# Recognizing a nonpolar surface on a GAF domain

A largely nonpolar surface with polar edges poses a double problem: a binder must cover the hydrocarbon closely without stranding the charges and backbone groups around it. Here that surface spans helices, strands and loops of a GAF domain-containing protein from Alphaproteobacteria, and the binder is a 63-residue miniprotein. All structures and binding outcomes are computed predictions, untested by experiment.

Target sequence: MAAAGPGVKLFTALTIDQTAGLLRRSFSNMPDAYPAKGTKKIADTTITGHLLADAGPVLSDGREAVEANFYDHELIFSLGCESCLNVPITVAGEVIGSINLLHAAGHYTPERIEAAKALRLPAVAAFLIERQWGDALTV

Starting binder: SEALEAVYDVIKNQLDDPEAQLAALENAGNDDEDDKALPRVKIAFLRWVLDRIRRAIEWLRRQ

Co-folded model of the target and the binder:
Amino acid sequence: MAAAGPGVKLFTALTIDQTAGLLRRSFSNMPDAYPAKGTKKIADTTITGHLLADAGPVLSDGREAVEANFYDHELIFSLGCESCLNVPITVAGEVIGSINLLHAAGHYTPERIEAAKALRLPAVAAFLIERQWGDALTV
Amino acid sequence: SEALEAVYDVIKNQLDDPEAQLAALENAGNDDEDDKALPRVKIAFLRWVLDRIRRAIEWLRRQ
Repeated sequence: MAAAGPGVKLFTALTIDQTAGLLRRSFSNMPDAYPAKGTKKIADTTITGHLLADAGPVLSDGREAVEANFYDHELIFSLGCESCLNVPITVAGEVIGSINLLHAAGHYTPERIEAAKALRLPAVAAFLIERQWGDALTV
Repeated sequence: SEALEAVYDVIKNQLDDPEAQLAALENAGNDDEDDKALPRVKIAFLRWVLDRIRRAIEWLRRQ
């Protein structure tokens, strides 16, 4: 339980500013492994390009799929994760961010994917606030 | 602002479902941590979102 406990897996939220070409990890439930800080260029990541090309959730289920889609797959595996659900957050036709849920292989059933989609509206609110006031609200 | 406060209340109400789901699993004696994973993530994320909104409201009031 205390270390990577079986009921606690990785969840992150990334804000994406396509006009500026920047992204930021705005939330992480495992900040030691995946800290919430700084901005990165979209061009310096491979995962963001895939999310921007697909307007719907993308599931990478199993070690082979995670290895194929995520350059940091060894860190993902070290946390006990073998699947990743990426849910793009779209406002007015623009992807403004994503929420990313990682767990064991097979965890994200169709029912759990639908349940995860409930986070899209809160994510819109958070990502718009982060885009407008992100640096001012940091602490 | 009134708009941010309304959004806060909507998202605050969204906590009810994952909290009730987690409570129901615990009351049934469910030891399967995989069943509790998504409700826990939802609660943690929604609380973070509420904190972001609250800080934005406070910042705007000081301007």

The binder's second helix makes most of the contacts, running from target Arg112, past Phe11 and Pro122, to Trp133. Each mutant is made from the running best, initially the starting binder. Swapped residues always belong to the binder and lie in its second helix unless otherwise stated.

## 1. Leu38 and Leu46

This mutant has phenylalanine in place of both Leu38, which touches target Arg112 and Ala115, and Leu46, which touches target Leu119 and Pro122. What the pair does to predicted binding is weaken it. Phe46 keeps the same partners, but Phe38 moves to target Gly5, Pro6, Gly7 and Leu119. The binder shifts, perhaps to accommodate the rings, and its Asp35 loses a salt bridge to target Arg112.

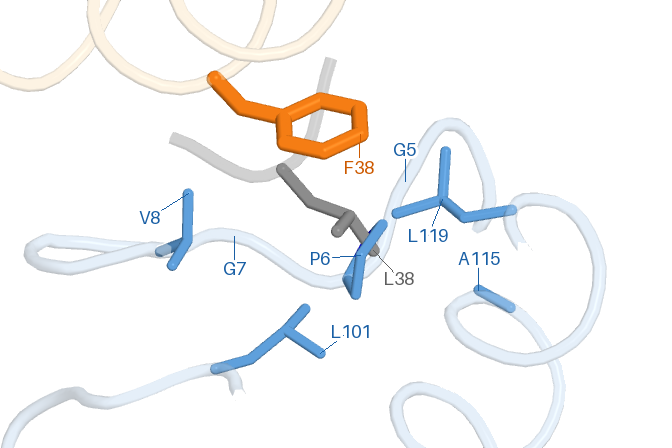
Phenylalanine (orange) in place of Leu38 (gray), with target residues including Pro6, Ala115 and Leu119 in blue. Only one of the repeated predictions is pictured each time, with dashes for its possible hydrogen bonds; the text counts only contacts that most of the models share.

## 2. Arg52

Proline goes in place of Arg52, which forms a salt bridge with target Glu130. Relative to the running best, the swap is predicted to strongly disfavor complex formation. No reliable bound arrangement emerges. Proline lacks a backbone hydrogen-bond donor and probably disrupts the helix.

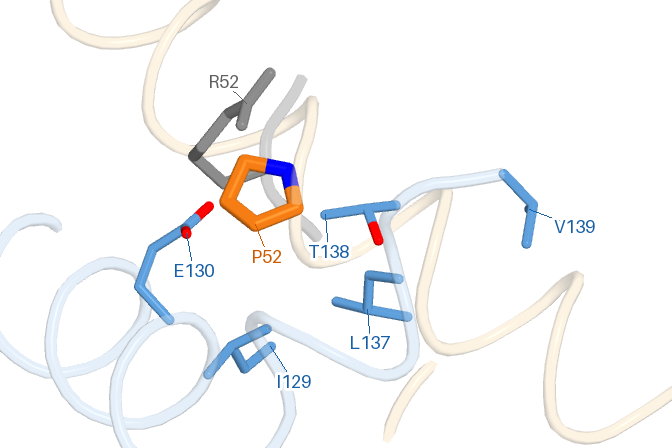
Proline in place of Arg52, with target Ile129, Glu130 and Leu137.

## 3. Lys42 and Trp48

Methionine stands in place of Lys42, and tyrosine in place of Trp48. The lysine hydrogen-bonds to the target's Ala115 backbone and touches Leu119; the tryptophan lies against target Ser26, Phe27, Ala126 and Glu130. Introducing both raises predicted affinity, and this mutant becomes the running best.

Met42 rests on target Leu119, while Tyr48 touches target Phe27 and hydrogen-bonds to the Ser26 backbone. Binder Gln14 gains a hydrogen bond to the target's Ala118 backbone, although binder Arg52 loses its salt bridge. A better nonpolar match and the new bonds may each contribute.

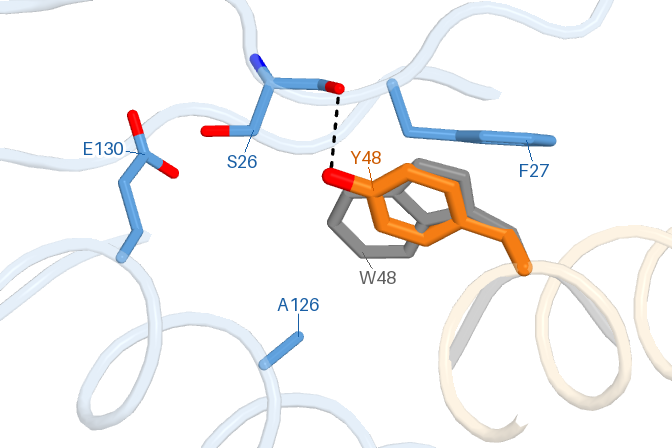
Tyrosine in place of Trp48, with target Ser26, Phe27, Ala126 and Glu130.

## 4. Val41

Isoleucine in place of Val41 enlarges a side chain touching target Phe11. What this does to modelled binding is leave it much as it is, so valine stays. Ile41 also reaches target Val8, Leu101 and Leu119, but the added contact brings no evident benefit.

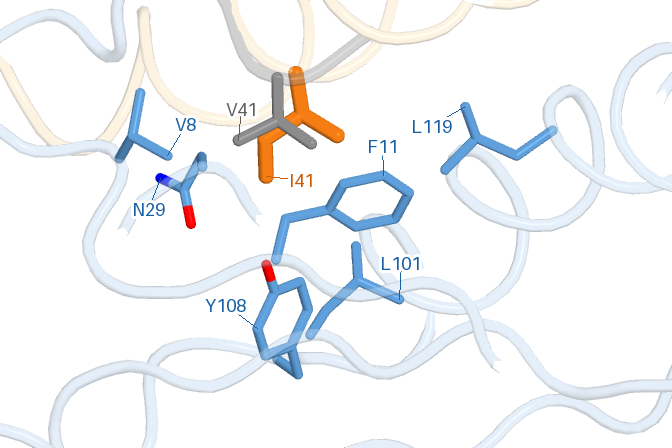
Isoleucine in place of Val41, with target Val8, Phe11, Leu101 and Leu119.

## 5. Leu4 and Phe45

Tryptophan goes in place of first-helix Leu4, which touches target Trp133, and leucine in place of Phe45, which sits among target Phe11, Ala13, Phe27, Pro122 and Ala123. Relative to the running best, the pair is predicted to strongly disfavor association. Trp4 meets target Ile129, Leu45 reaches target Leu119 but misses Ala13 and Phe27, and binder Ile11 and Gln14 lose their contacts. An underfilled hollow or a displaced first helix could be responsible.

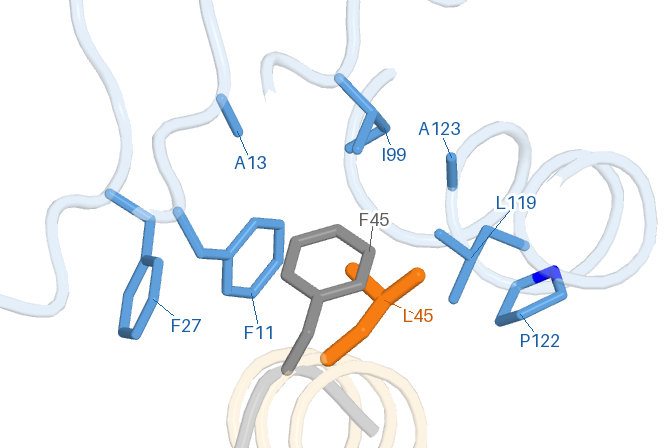
Leucine in place of Phe45, with target Phe11, Phe27 and Pro122.

## 6. Ala37

This mutant carries glutamine in place of Ala37, which grazes target His103 and His107. Introducing it keeps predicted affinity about level, and it is not retained. Gln37 hydrogen-bonds to target His107 and Tyr108, perhaps only repaying the cost of shedding water.

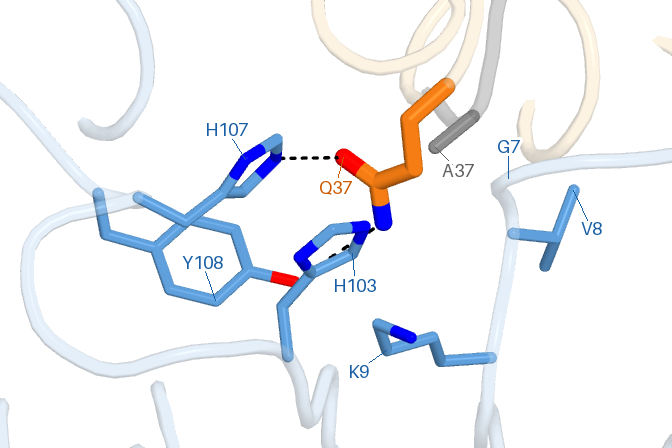
Glutamine in place of Ala37, with target His103, His107 and Tyr108.

## 7. Trp59

Leucine stands in place of Trp59, which covers target Trp133, Ala136 and Leu137. The swap leaves computed binding essentially as it is, and tryptophan stays. Leu59 still touches target Trp133 and Leu137, suggesting that a smaller nonpolar group suffices.

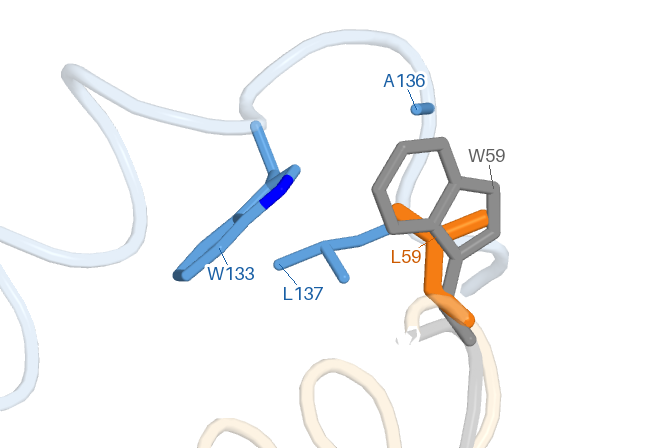
Leucine in place of Trp59, with target Trp133, Ala136 and Leu137.

## 8. Val7 and Gln14

The first helix takes leucine in place of Val7, which brushes target Ala125, and threonine in place of Gln14, which bonds to the target's Ala118 backbone and touches Pro122. Relative to the running best, the pair is expected to disfavor complex formation. Leu7 settles against target Ala125, but Thr14 has no lasting contact, probably because it is too short.

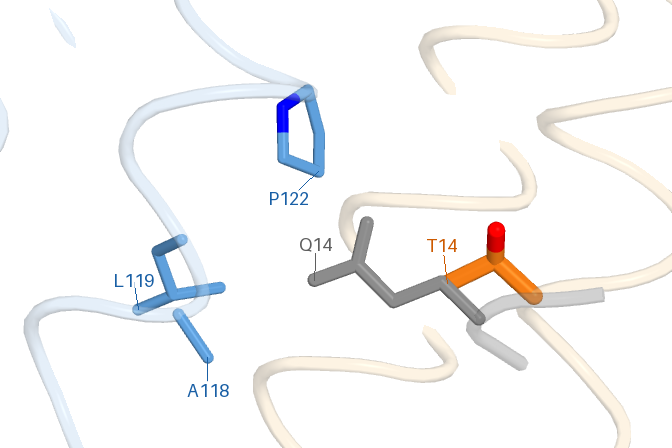
Threonine in place of Gln14, with target Ala118, Leu119 and Pro122.

## 9. Ile53 and Ala56

Glutamine goes in place of Ile53, which touches target Ile129, and tyrosine in place of Ala56, which touches target Trp133. Introducing both sharply lowers predicted affinity. Those contacts persist, and Tyr56 adds a hydrogen bond to target Gln132, but binder Leu60 leaves target Trp133. Crowding by the ring, or an amide set against hydrocarbon, may explain the loss.

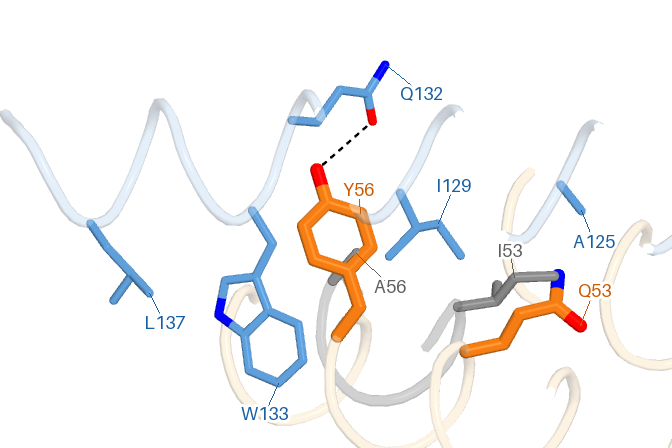
Glutamine in place of Ile53 and tyrosine in place of Ala56, with target Ile129, Gln132 and Trp133.

## 10. Gln14 and Leu38

This mutant has leucine in place of first-helix Gln14, the partner of the target's Ala118 backbone, and arginine in place of Leu38, beside target Arg112 and Ala115. What they do to predicted binding is weaken it greatly. Leu14 touches target Pro122, but its side chain cannot hydrogen-bond. Arg38 finds no stable partner, and binder Asp35 loses its salt bridge. Repulsion from target Arg112 plausibly compounds the missing hydrogen bond.

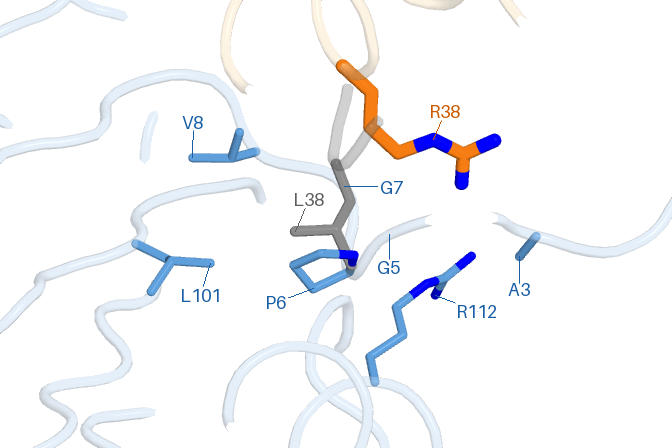
Arginine in place of Leu38, with target Pro6, Val8 and Arg112.

## 11. Leu4

Valine in place of Leu4 shortens a first-helix side chain touching target Trp133. Relative to the running best, modelled complex formation seems unaffected, and leucine stays. Val4 makes no persistent contact, so this one appears dispensable.

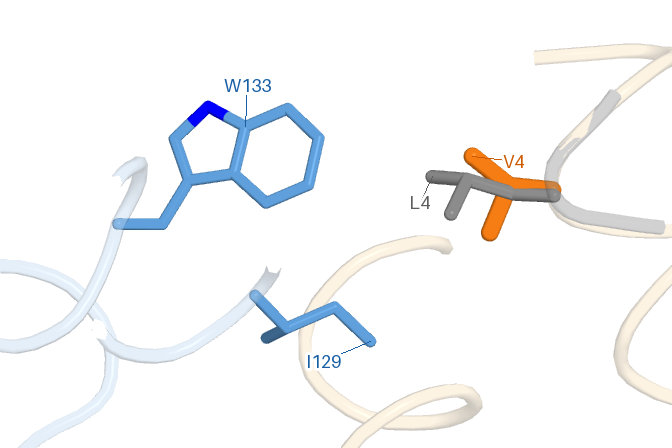
Valine in place of Leu4, with target Ile129 and Trp133.

## 12. Arg52

Lysine stands in place of Arg52, which now only skims target Ile129 and Leu137. Introducing it roughly preserves predicted affinity, and arginine stays. Lys52 lies against target Ala126 and Ile129, and is probably tolerated as another flexible residue that suits a helix.

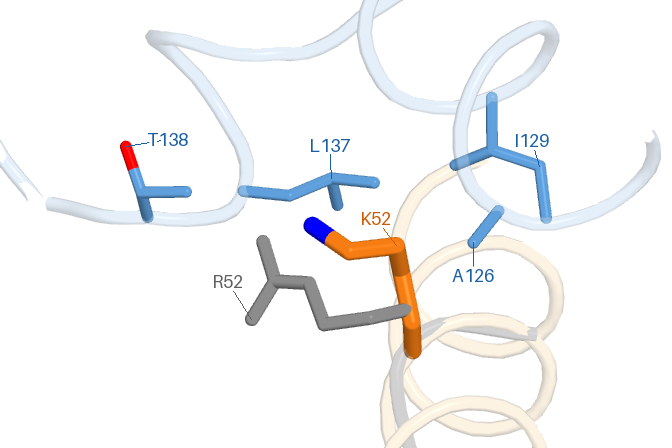
Lysine in place of Arg52, with target Ala126, Ile129 and Leu137.

## 13. Arg55

Leucine goes in place of Arg55, in glancing contact with target Leu137. What this does to predicted binding is very little, and the swap is dropped. Leu55 is just as marginal, suggesting a peripheral position.

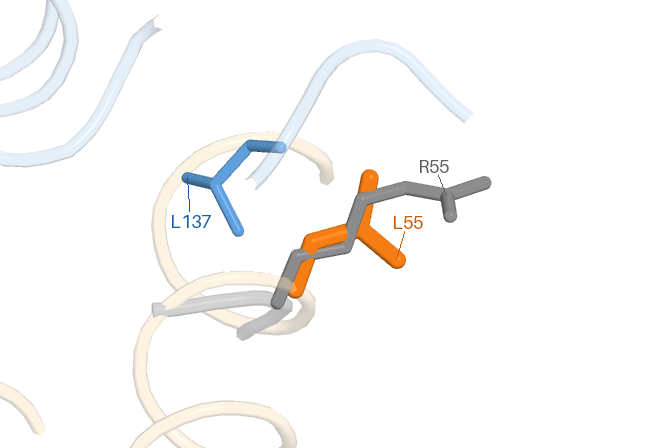
Leucine in place of Arg55, with target Leu137.

## 14. Asp34 and Leu38

This mutant carries leucine in place of Asp34, loosely adjoining target Gly7, His103, His107 and Arg112, and valine in place of Leu38, which touches target Arg112 and Ala115. Relative to the running best, the pair is predicted to strongly disfavor complex formation. Leu34 has no consistent partner, and Val38 merely brushes target Val8. Losing both negative charge and packing near target Arg112 may be the cause.

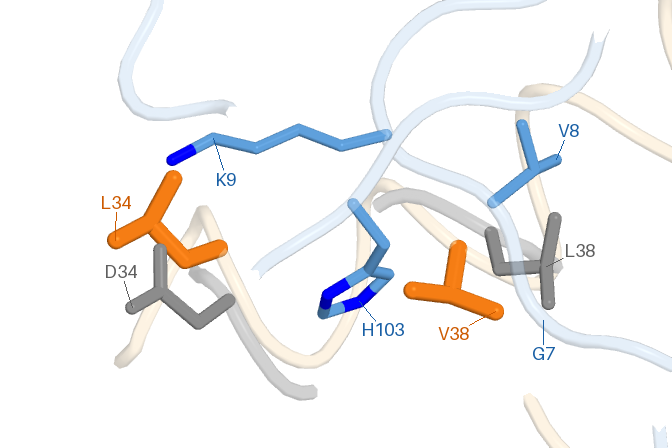
Leucine in place of Asp34 and valine in place of Leu38, with the old binder overlaid on the new pose beside target Gly7, Val8 and His103.

## 15. Phe45

Glutamine stands in place of Phe45, whose ring contacts target Phe11, Ala13, Phe27, Pro122 and Ala123. Introducing it drastically lowers predicted affinity, and the binder cannot be placed with confidence. A polar amide is presumably a poor match for this nonpolar hollow.

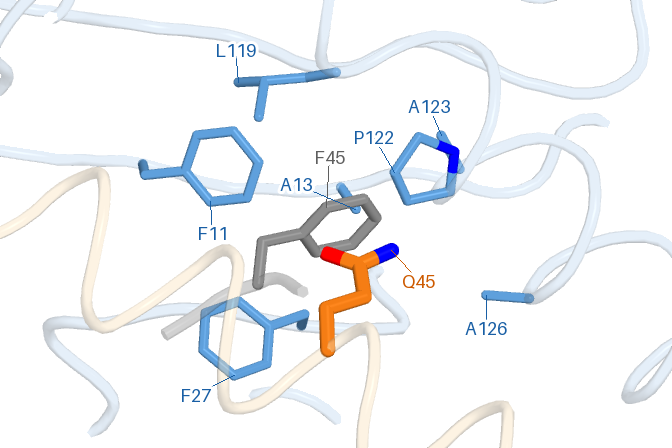
Glutamine in place of Phe45, with target Phe11, Phe27, Pro122 and Ala123.

## 16. Ala44

Methionine goes in place of Ala44, which scarcely reaches target Phe27. What the swap does to predicted binding is strengthen it, and this mutant becomes the running best. Met44 lies against target Ala4, Phe11, Phe27 and Asn29, while binder Phe45 gives up target Phe27. The flexible chain probably covers surface that alanine leaves open.

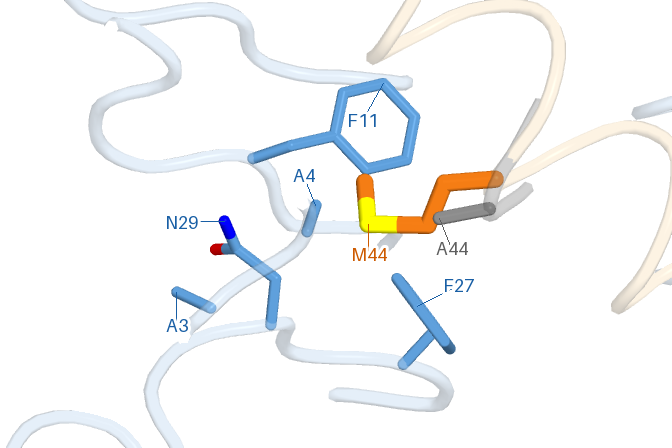
Methionine in place of Ala44, with target Ala4, Phe11, Phe27 and Asn29.

## 17. Asp34 and Val41

This mutant has glycine in place of Asp34, which grazes target His103, His107 and Arg112, and isoleucine in place of Val41, which touches target Val8 and Phe11. Relative to the running best, the pair is predicted to disfavor association. The Gly34 backbone hydrogen-bonds to target Arg112, and Ile41 gains target Leu119 as binder Leu46 loses it. Since Ile41 alone is neutral in mutant 4, helix loosening by glycine is the likelier cause, though that earlier test lacks binder Met44.

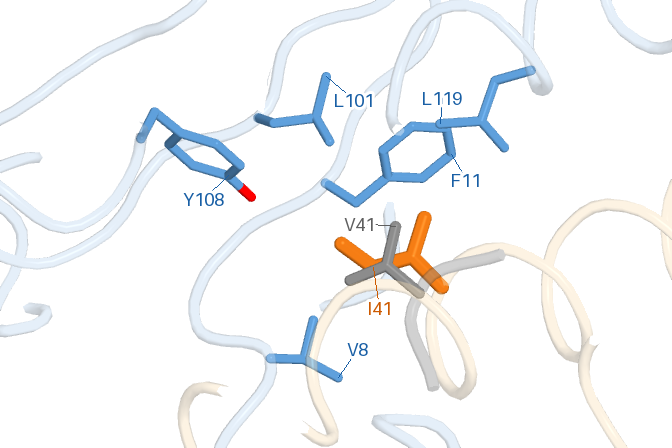
Isoleucine in place of Val41, with target Val8, Phe11 and Leu119.

## What the site asks of a binder

The best design overall is mutant 16, carrying Met42, Met44 and Tyr48. Its interface is modelled with confidence, and its predicted binding is far better than the starting binder's.

Final binder: SEALEAVYDVIKNQLDDPEAQLAALENAGNDDEDDKALPRVMIMFLRYVLDRIRRAIEWLRRQ

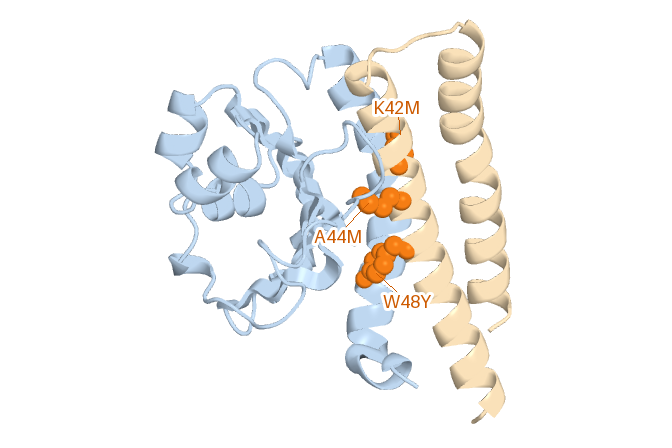
The final complex, with the target pale blue, the binder pale orange and side chains that differ from the start as orange spheres.

The predictions favor an unbroken helix with a nonpolar face centered on binder Phe45, among target Phe11, Leu119 and Pro122. Beside it they favor a long, flexible nonpolar side chain at 44 and, as a pair, methionine at 42 and a hydrogen-bonding aromatic ring at 48.

Paired swaps suggest, less firmly, keeping a long polar residue at binder position 14, leucine at 38 with nearby acidic residues facing target Arg112, a nonpolar residue at 53 and a small one at 56. Binder positions 4, 37, 55 and 59 tolerate the single swaps tried. The predictions argue against proline within the helix and a polar group at 45, and they do not reliably reward extra contacts, especially when existing ones are displaced.